A nanobody against the curli protein CsgE

An exposed β-strand beside a helix poses a twofold problem in recognition. The strand offers backbone hydrogen bonds only to a partner in the proper register, while the surrounding side chains mix hydrophobic, polar and charged groups that must all be accommodated. The site considered here, on the curli production assembly/transport protein CsgE of Salinibacter ruber, was of this kind. All structures and outcomes were computed rather than measured, with each change in binding reflecting how a structure prediction model rated that variant's interface.

The target sequence was: MKKGISVAGLIIDRTHSVIGRDFQDAFNDHWTEPEGVSSFTIRIDEQPLPQFGSKIQVSVEGTTLFQAQLRPEYQRIRKAARQAAARTRYYLQEFYEPREVY

The starting nanobody sequence was: QVQLQESGGGLVQPGGSLRLSCTASESISSFDSVGWYRQISGKERELVARIYTGDGSTDYSDSVKGRFTITRDNTKNTVYLQMNSLKRGDTAVYYCNAELSEDDIWFFIWGQGTQVTVSS

Here is the predicted structure of the unmutated complex.
């Protein structure tokens, strides 16, 4: 198995609220680079849900992996972000076909 | 981690048939729904068929209605896509997808895909 054949991934942050910022920070805190995966883009999107909070979506190259409807409750936001990071890493590790670029 | 494994893809002539299988590492009943998406080269993934585990209801894209049938076998943790009357436009990578929700969080679980090529 090849190791260390990865280019730093790109996380595109499209969040704009306290909910989204807390999610992005927690996602980054729990993020571990997948082994042997290169050239990937993770996109974190936020859509306001009036009188509820926000809908957060995490995708890789257009493929949605995780979605949550979140209130401004820090502990729940942090848990959701941890789950999203773990799910995204697993997907990249097992199913994503990396492109090797030098 | 929940895993989905597709099989049954291949090369087939127009008018032919194929049956795709998607086997899950957990019980099918633990998901909200299981379905098939396809990705035609250069395009985004699109829904083909879905079965809801609670009531067994199904949903099909207009382009496959009457030709494709989604079914499940809970004893084998497997969902099937029977593809009849195949056309060249059905050529794509077919992905199994499972949706699972808990407390306003949705997980979208994907398989590795299986190639279906309809060609003479």
């Amino acid at each position: 198995m090849k190791k260390g054949i990865s280019v730093a991934g790109l996380i595109i942050d499209r969040t704009h609220s306290v909910i989204g910022r807390d999610f992005q920070d927690a996602f980054n805190d729990h993020w571990t680079e997948p082994e042997g995966v290169s050239s990937f883009t993770i996109r974190i999107d936020e859509q306001p849900l009036p009188q509820f909070g926000s809908k957060i979506q995490v995708s890789v190259e257009g493929t949605t992996l995780f979605q949550a409807q979140l209130r401004p409750e820090y502990q729940r936001i942090r848990k959701a972000a941890r789950q999203a990071a773990a799910r995204t890493r697993y997907y990249l590790q097992e199913f994503y076909e990396p492109r090797e670029v030098y | 981690q929940v895993q989905l494994q597709e099989s049954g893809g291949g090369l087939v002539q127009p008018g032919g048939s194929l049956r795709l299988s998607c086997t899950a590492s957990e019980s099918i009943s633990s998901f909200d729904s299981v379905g098939w998406y396809r990705q035609i080269s250069g395009k985004e993934r699109e829904l083909v068929a879905r079965i809801y585990t609670g009531d067994g209801s199904t949903d099909y894209s207009d382009s496959v209605k009457g030709r494709f049938t989604i079914t499940r076998d809970n004893t084998k943790n497997t969902v099937y896509l029977q593809m009849n009357s195949l056309k060249r436009g059905d050529t794509a990578v077919y992905y199994c997808n499972a949706e699972l929700s808990e407390d306003d969080i949705w997980f979208f679980i994907w398989g590795q895909g299986t190639q279906v090529t309809v060609s003479s």

Residues were numbered sequentially along each chain, without an antibody numbering scheme. In the starting model, the binder's CDR3 loop ran alongside the target strand, with Asp104, Trp106 and Phe108 pairing backbone to backbone with target Gln69, Gln67 and Leu65, respectively. Between them, binder Ile105 and Phe107 lay against target Phe66 and the adjacent helix. Framework residues extended the interface, among them Trp110, which rested on target Thr63 and Tyr91. This design was the first reference, and any variant that improved on the reference replaced it.

Trial 1 introduced W106Y, and predicted binding was reduced. Tyrosine kept the backbone hydrogen bond and packing with target Gln67 but did not reach Gln69 as the larger indole had. Binder Phe107 also lost contact with target Arg87. Either loss may have contributed, although the result did not establish a need for a large ring here.

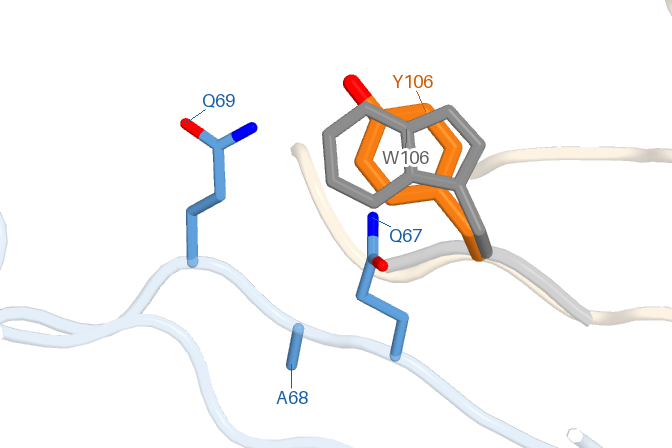
W106Y beside target Gln67, Ala68 and Gln69, with the old side chain in gray, the new one in orange and target residues in blue. In every panel, a dashed line is a polar contact in that particular model; the text goes by what most predictions agree on, which may be fewer bonds.

With F108V, in trial 2, predicted affinity fell sharply. Binder Phe108 had spread along the target strand from Thr64 to Gln67, whereas the valine variant could not be placed reliably on the target. Valine generally suits β-strands, so the likelier fault was that its short side chain could not cover the same surface.

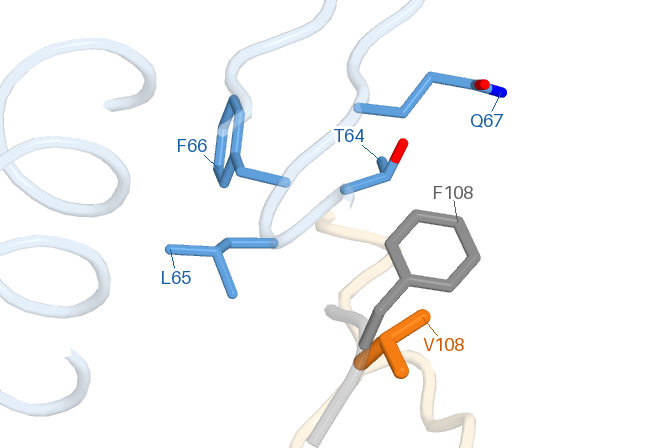
F108V, overlaid on the earlier design's pose, with target Thr64, Leu65, Phe66 and Gln67.

The F107G variant of trial 3 was predicted to bind far more weakly. The phenyl ring had bridged the target's strand and helix, touching Phe66 on one and Gln83 and Arg87 on the other. With glycine, no dependable binding geometry emerged. The mutation probably both emptied that space and loosened a backbone that had to stay extended.

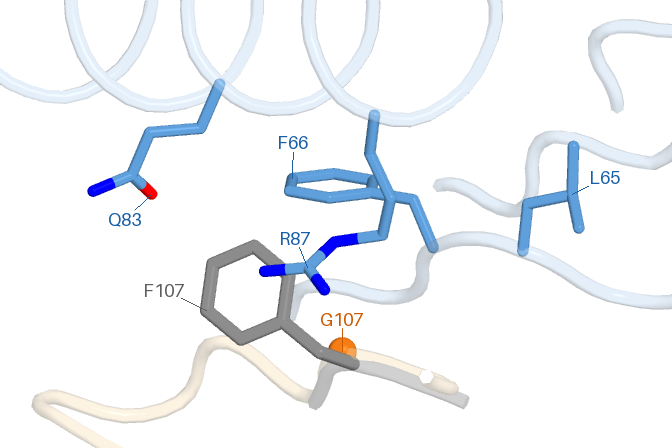
F107G with target Leu65, Phe66, Gln83 and Arg87.

Trial 4 tested L100I, which improved predicted binding and was carried forward. Neither isomer made lasting contact with the target from this CDR3 position, but binder Asp104 gained packing against target Gln69. The β-branched isoleucine may have acted indirectly, by adjusting the conformation of the loop.

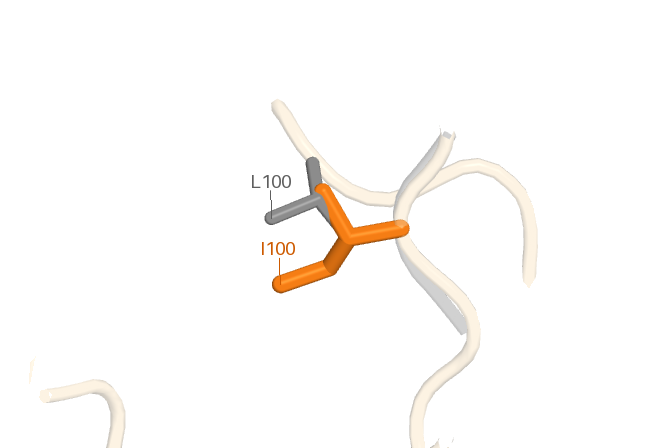
L100I in the binder, with no target residue near enough to be drawn.

Trial 5 combined I105V+F107I+F108Y+I109V and scored below the new reference. Binder Val105 kept target Phe66 but lost Ala80, Ile107 exchanged Phe66 and Gln83 for Arg87, and Val109 only grazed Arg87. Binder Tyr108 preserved the strand contacts of phenylalanine and added a backbone hydrogen bond involving target Arg87. Thinner packing between strand and helix was a plausible cause, but no single mutation could be blamed.

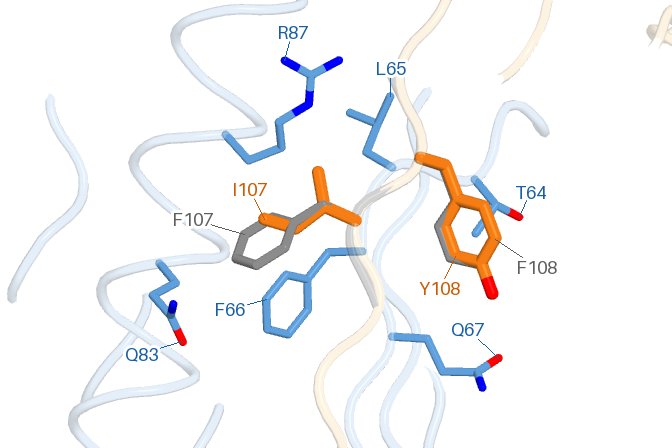
F108Y and F107I with target Thr64 to Gln67, Gln83 and Arg87.

In trial 6, F108V was made in the Ile100 background, and predicted binding was greatly reduced. As before, removing the ring that lay along target Thr64 to Gln67 left the model without a credible arrangement of the complex. Whatever Ile100 contributed, it did not compensate.

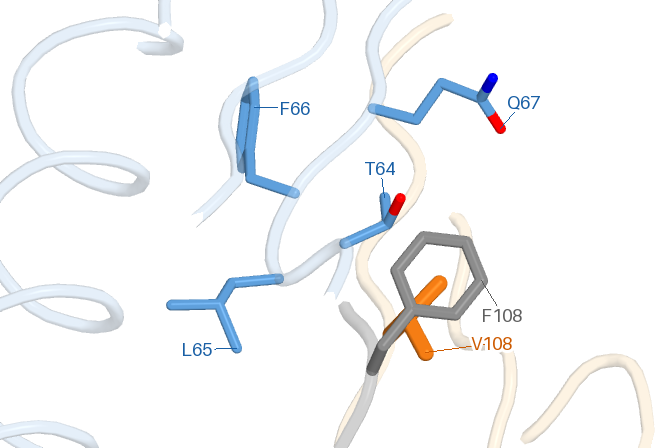
F108V with target Thr64, Leu65, Phe66 and Gln67.

V34L, the mutation in trial 7, left predicted binding essentially unchanged and was not kept. This CDR1 position had no persistent contact with the target as either valine or leucine. Binder Asp104 lost its packing on target Gln69 at no evident cost, suggesting that this contact alone had not explained the gain from L100I.

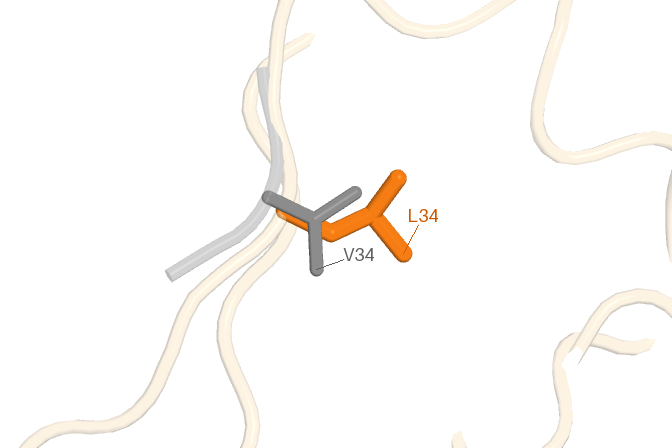
V34L in the binder, with no target residue within drawing range.

Trial 8 made F107Y, and predicted affinity fell. Tyrosine retained the packing on target Phe66 and Gln83, hydrogen-bonded to Gln83, and touched Arg87, which Phe107 did not do in this reference. The contacts therefore did not explain the decline. One possibility was that stripping water from the hydroxyl cost more than the new bond repaid.

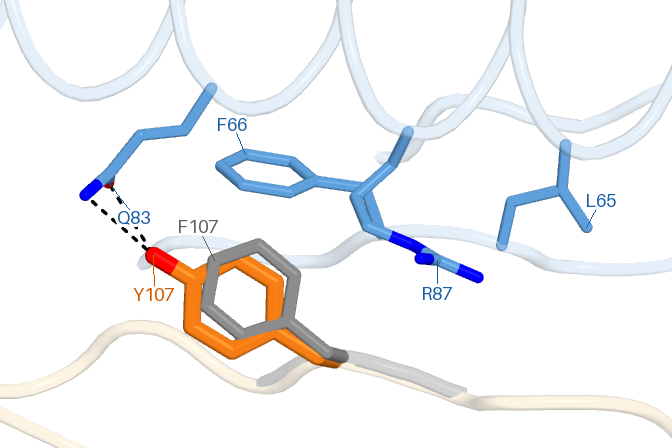
F107Y among target Leu65, Phe66, Gln83 and Arg87.

Trial 9 tested I105V alone, which scored about level with the reference, so isoleucine stayed. The shorter side chain held on to target Phe66 but lost Ala80, and the backbone hydrogen bond between binder Asp103 and target Arg76 disappeared. Since these losses were tolerated, the decline in trial 5 probably arose from the other mutations or from their combination.

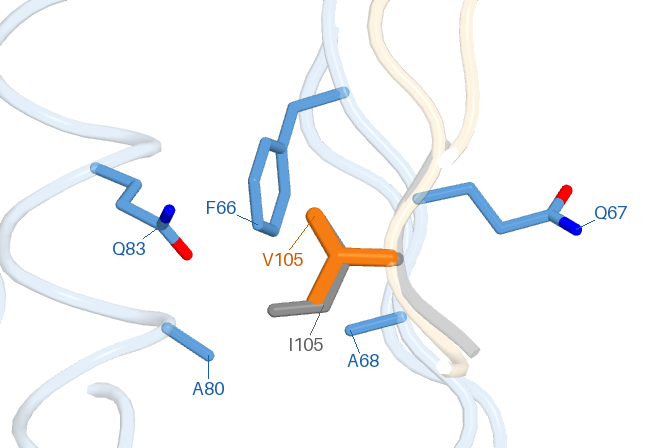
I105V with target Phe66, Gln67, Ala68, Ala80 and Gln83.

In trial 10, F108L caused a large drop in predicted affinity. Leucine maintained the backbone hydrogen bond to target Leu65 and the packing on Thr64, Leu65 and Gln67, losing only Phe66. So modest a change in contacts hardly accounted for the size of the effect. Together with the valine results, it suggested that a broad, flat ring fitted this stretch of strand better than a branched aliphatic group.

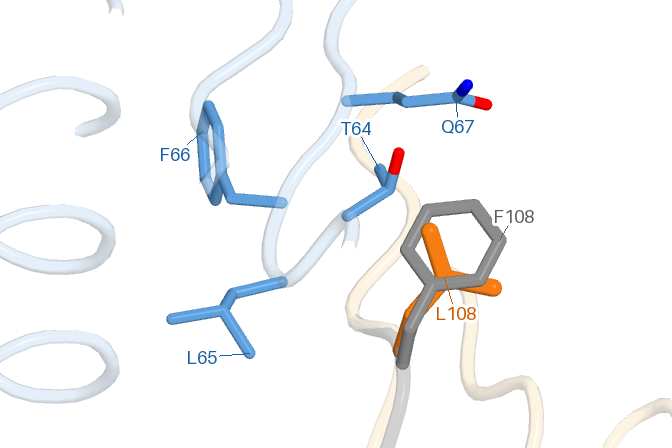
F108L against target Thr64, Leu65, Phe66 and Gln67.

The W106T variant of trial 11 was predicted to bind more tightly and became the reference. Threonine gave up the indole's packing on target Gln67 and Gln69 while keeping the backbone hydrogen bond to Gln67. The pairing apparently mattered more than side-chain coverage. Threonine favors extended backbones, and its small polar side chain may have suited the neighboring glutamines better than either aromatic residue.

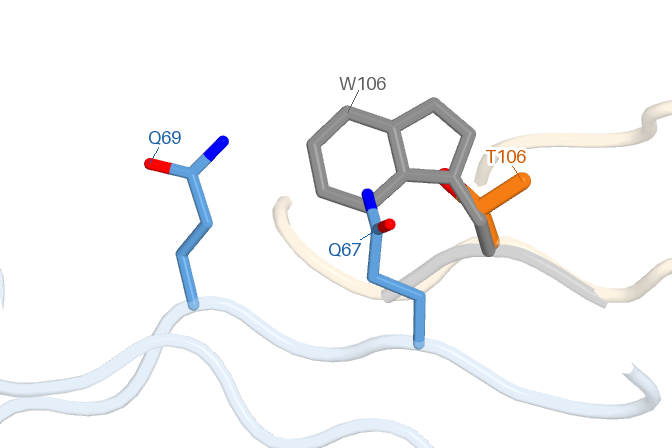
W106T beside target Gln67 and Gln69.

Trial 12 introduced T106I, and predicted binding was reduced. Isoleucine kept the backbone bond and even restored packing on target Gln67, so lost contacts were not the cause. Both residues are β-branched, which pointed to threonine's smaller size or its hydroxyl as the likely advantage.

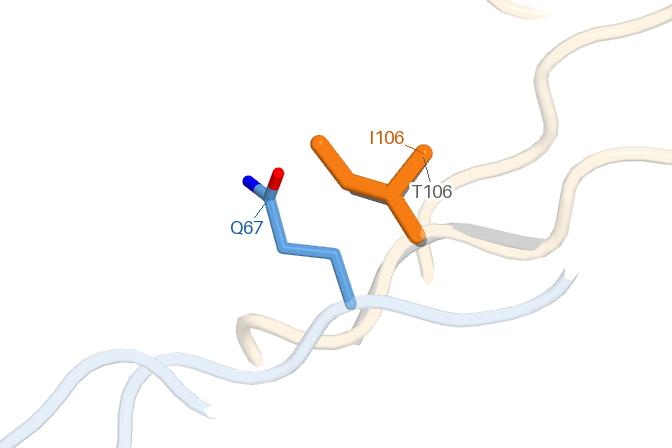
T106I beside target Gln67.

With G54S, in trial 13, predicted affinity stayed about the same, and glycine was retained. Neither residue engaged the target consistently from this CDR2 position, in keeping with the neutral result.

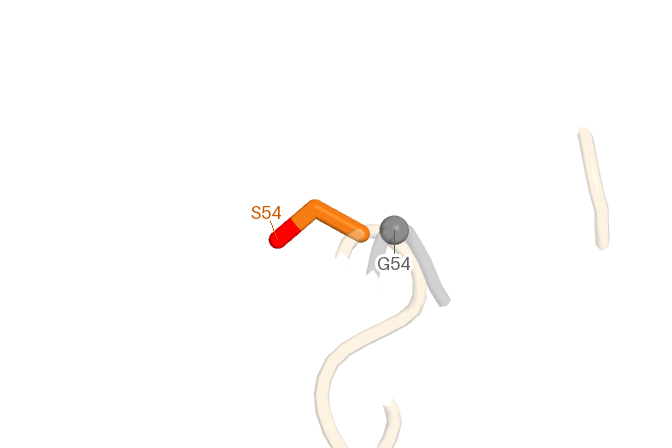
G54S in the binder, with no target residue close enough to show.

Trial 14 combined D104G+I105V+T106S+I109L and scored far below the reference. Binder Gly104 lost the backbone pairing with target Gln69 and merely brushed that residue and Ala68. Binder Val105 traded target Ala80 for Ala68, Ser106 remained paired with Gln67, and Leu109 still lay on Arg87. A new salt bridge from binder Asp103 to target Lys79 did not rescue the variant. Glycine and serine may together have made the loop too flexible, though the individual effects could not be separated.

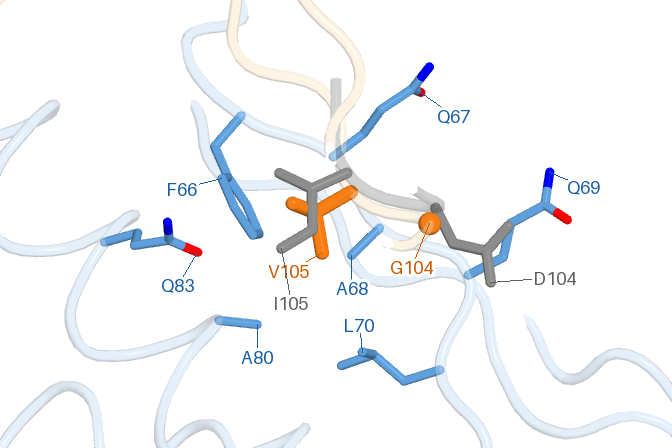
I105V and D104G with target Phe66 to Leu70, Ala80 and Gln83.

Trial 15 combined D32N+T53V+T58I+I105F, and predicted affinity rose, so all four mutations were carried forward. Binder positions 32, 53 and 58 made no sustained contact with the target before or after. Where Ile105 had touched target Phe66 and Ala80, Phe105 also reached Ala68, Arg76, Lys79 and Gln83. Fuller packing between strand and helix was the most plausible source of the gain, but I105F was never tested alone.

The surrounding interface shifted as well. Binder Asp103 formed a salt bridge with target Lys79, and binder Gln1 and Thr106 gained packing on target Arg87 and Gln67, respectively. Binder Asp104 lost its hydrogen bond and packing with target Gln69, and Phe108 no longer touched Phe66, so those contacts appeared dispensable in this setting.

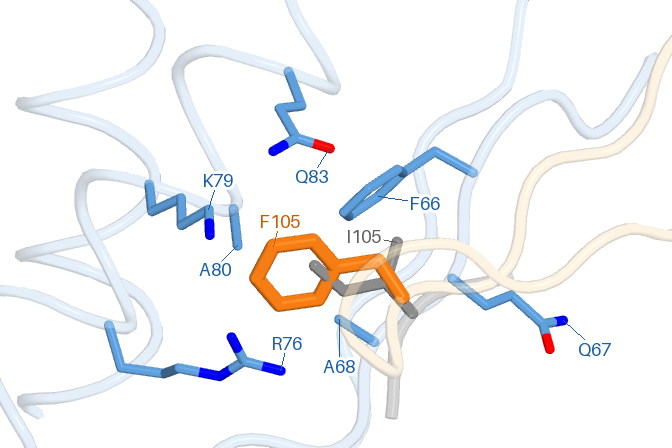
I105F with target Phe66, Gln67, Ala68, Arg76, Lys79, Ala80 and Gln83.

The variant in trial 16, D104Q+T106S+F107E+F108K, was predicted to bind much more weakly. Binder Phe107 had packed against target Phe66, Gln83 and Arg87, and Phe108 against the strand, but the new sequence yielded no trustworthy placement. Exchanging both rings for charged side chains, which are costly to bury, was the probable cause given the earlier single mutations. Contributions from positions 104 and 106 could not be excluded.

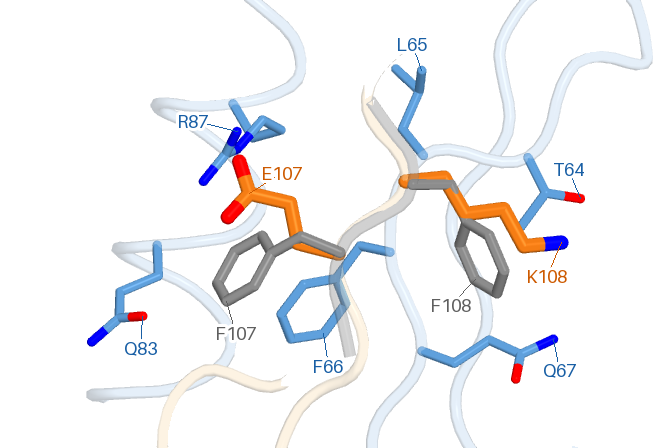
F107E and F108K, overlaid on the earlier design's pose, with target Thr64 to Gln67, Gln83 and Arg87.

The best design overall was that of trial 15, which differed from the start by D32N+T53V+T58I+L100I+I105F+W106T. It was predicted to bind far more tightly than the starting nanobody, and its interface was modelled with confidence.

Its sequence was: QVQLQESGGGLVQPGGSLRLSCTASESISSFNSVGWYRQISGKERELVARIYVGDGSIDYSDSVKGRFTITRDNTKNTVYLQMNSLKRGDTAVYYCNAEISEDDFTFFIWGQGTQVTVSS

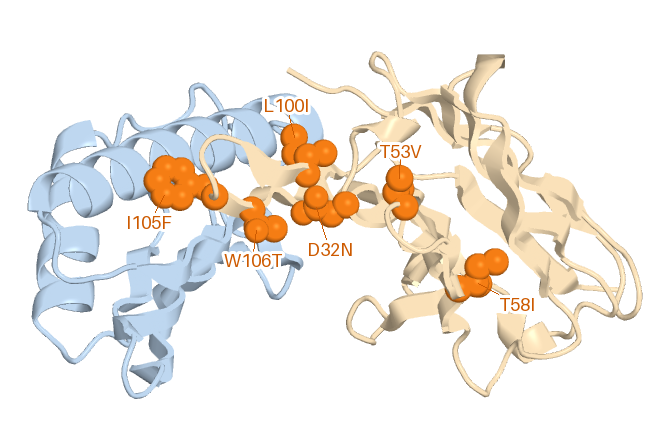
The whole final complex, with the target in pale blue, the binder in pale orange and the side chains that differ from the start as orange spheres.

Taken together, the predictions favored a CDR3 that paired its backbone with target Leu65 and Gln67 and carried phenylalanines at binder positions 105, 107 and 108. Phe108 covered the strand, Phe107 linked target Phe66 to the helix, and Phe105, on less direct evidence, filled more of the space between strand and helix. Among these rings, position 106 did best with small, polar, β-branched threonine, while isoleucine at 100 helped from outside the interface. At the margins, binder Asp103 complemented target Arg76 and Lys79, and framework Gln1, Arg45, Trp110 and Gln112 supplied further contacts, although none of these was varied.

The predictions disfavored aliphatic replacements at binder position 108, glycine or tyrosine at 107, and bulky residues at 106. The combined mutations also argued against charges at 107 and 108 and against added flexibility in the pairing segment. Extra contacts alone did not ensure better predicted binding, which seemed to depend on keeping the backbone in register and placing nonpolar rings where the target could accommodate them.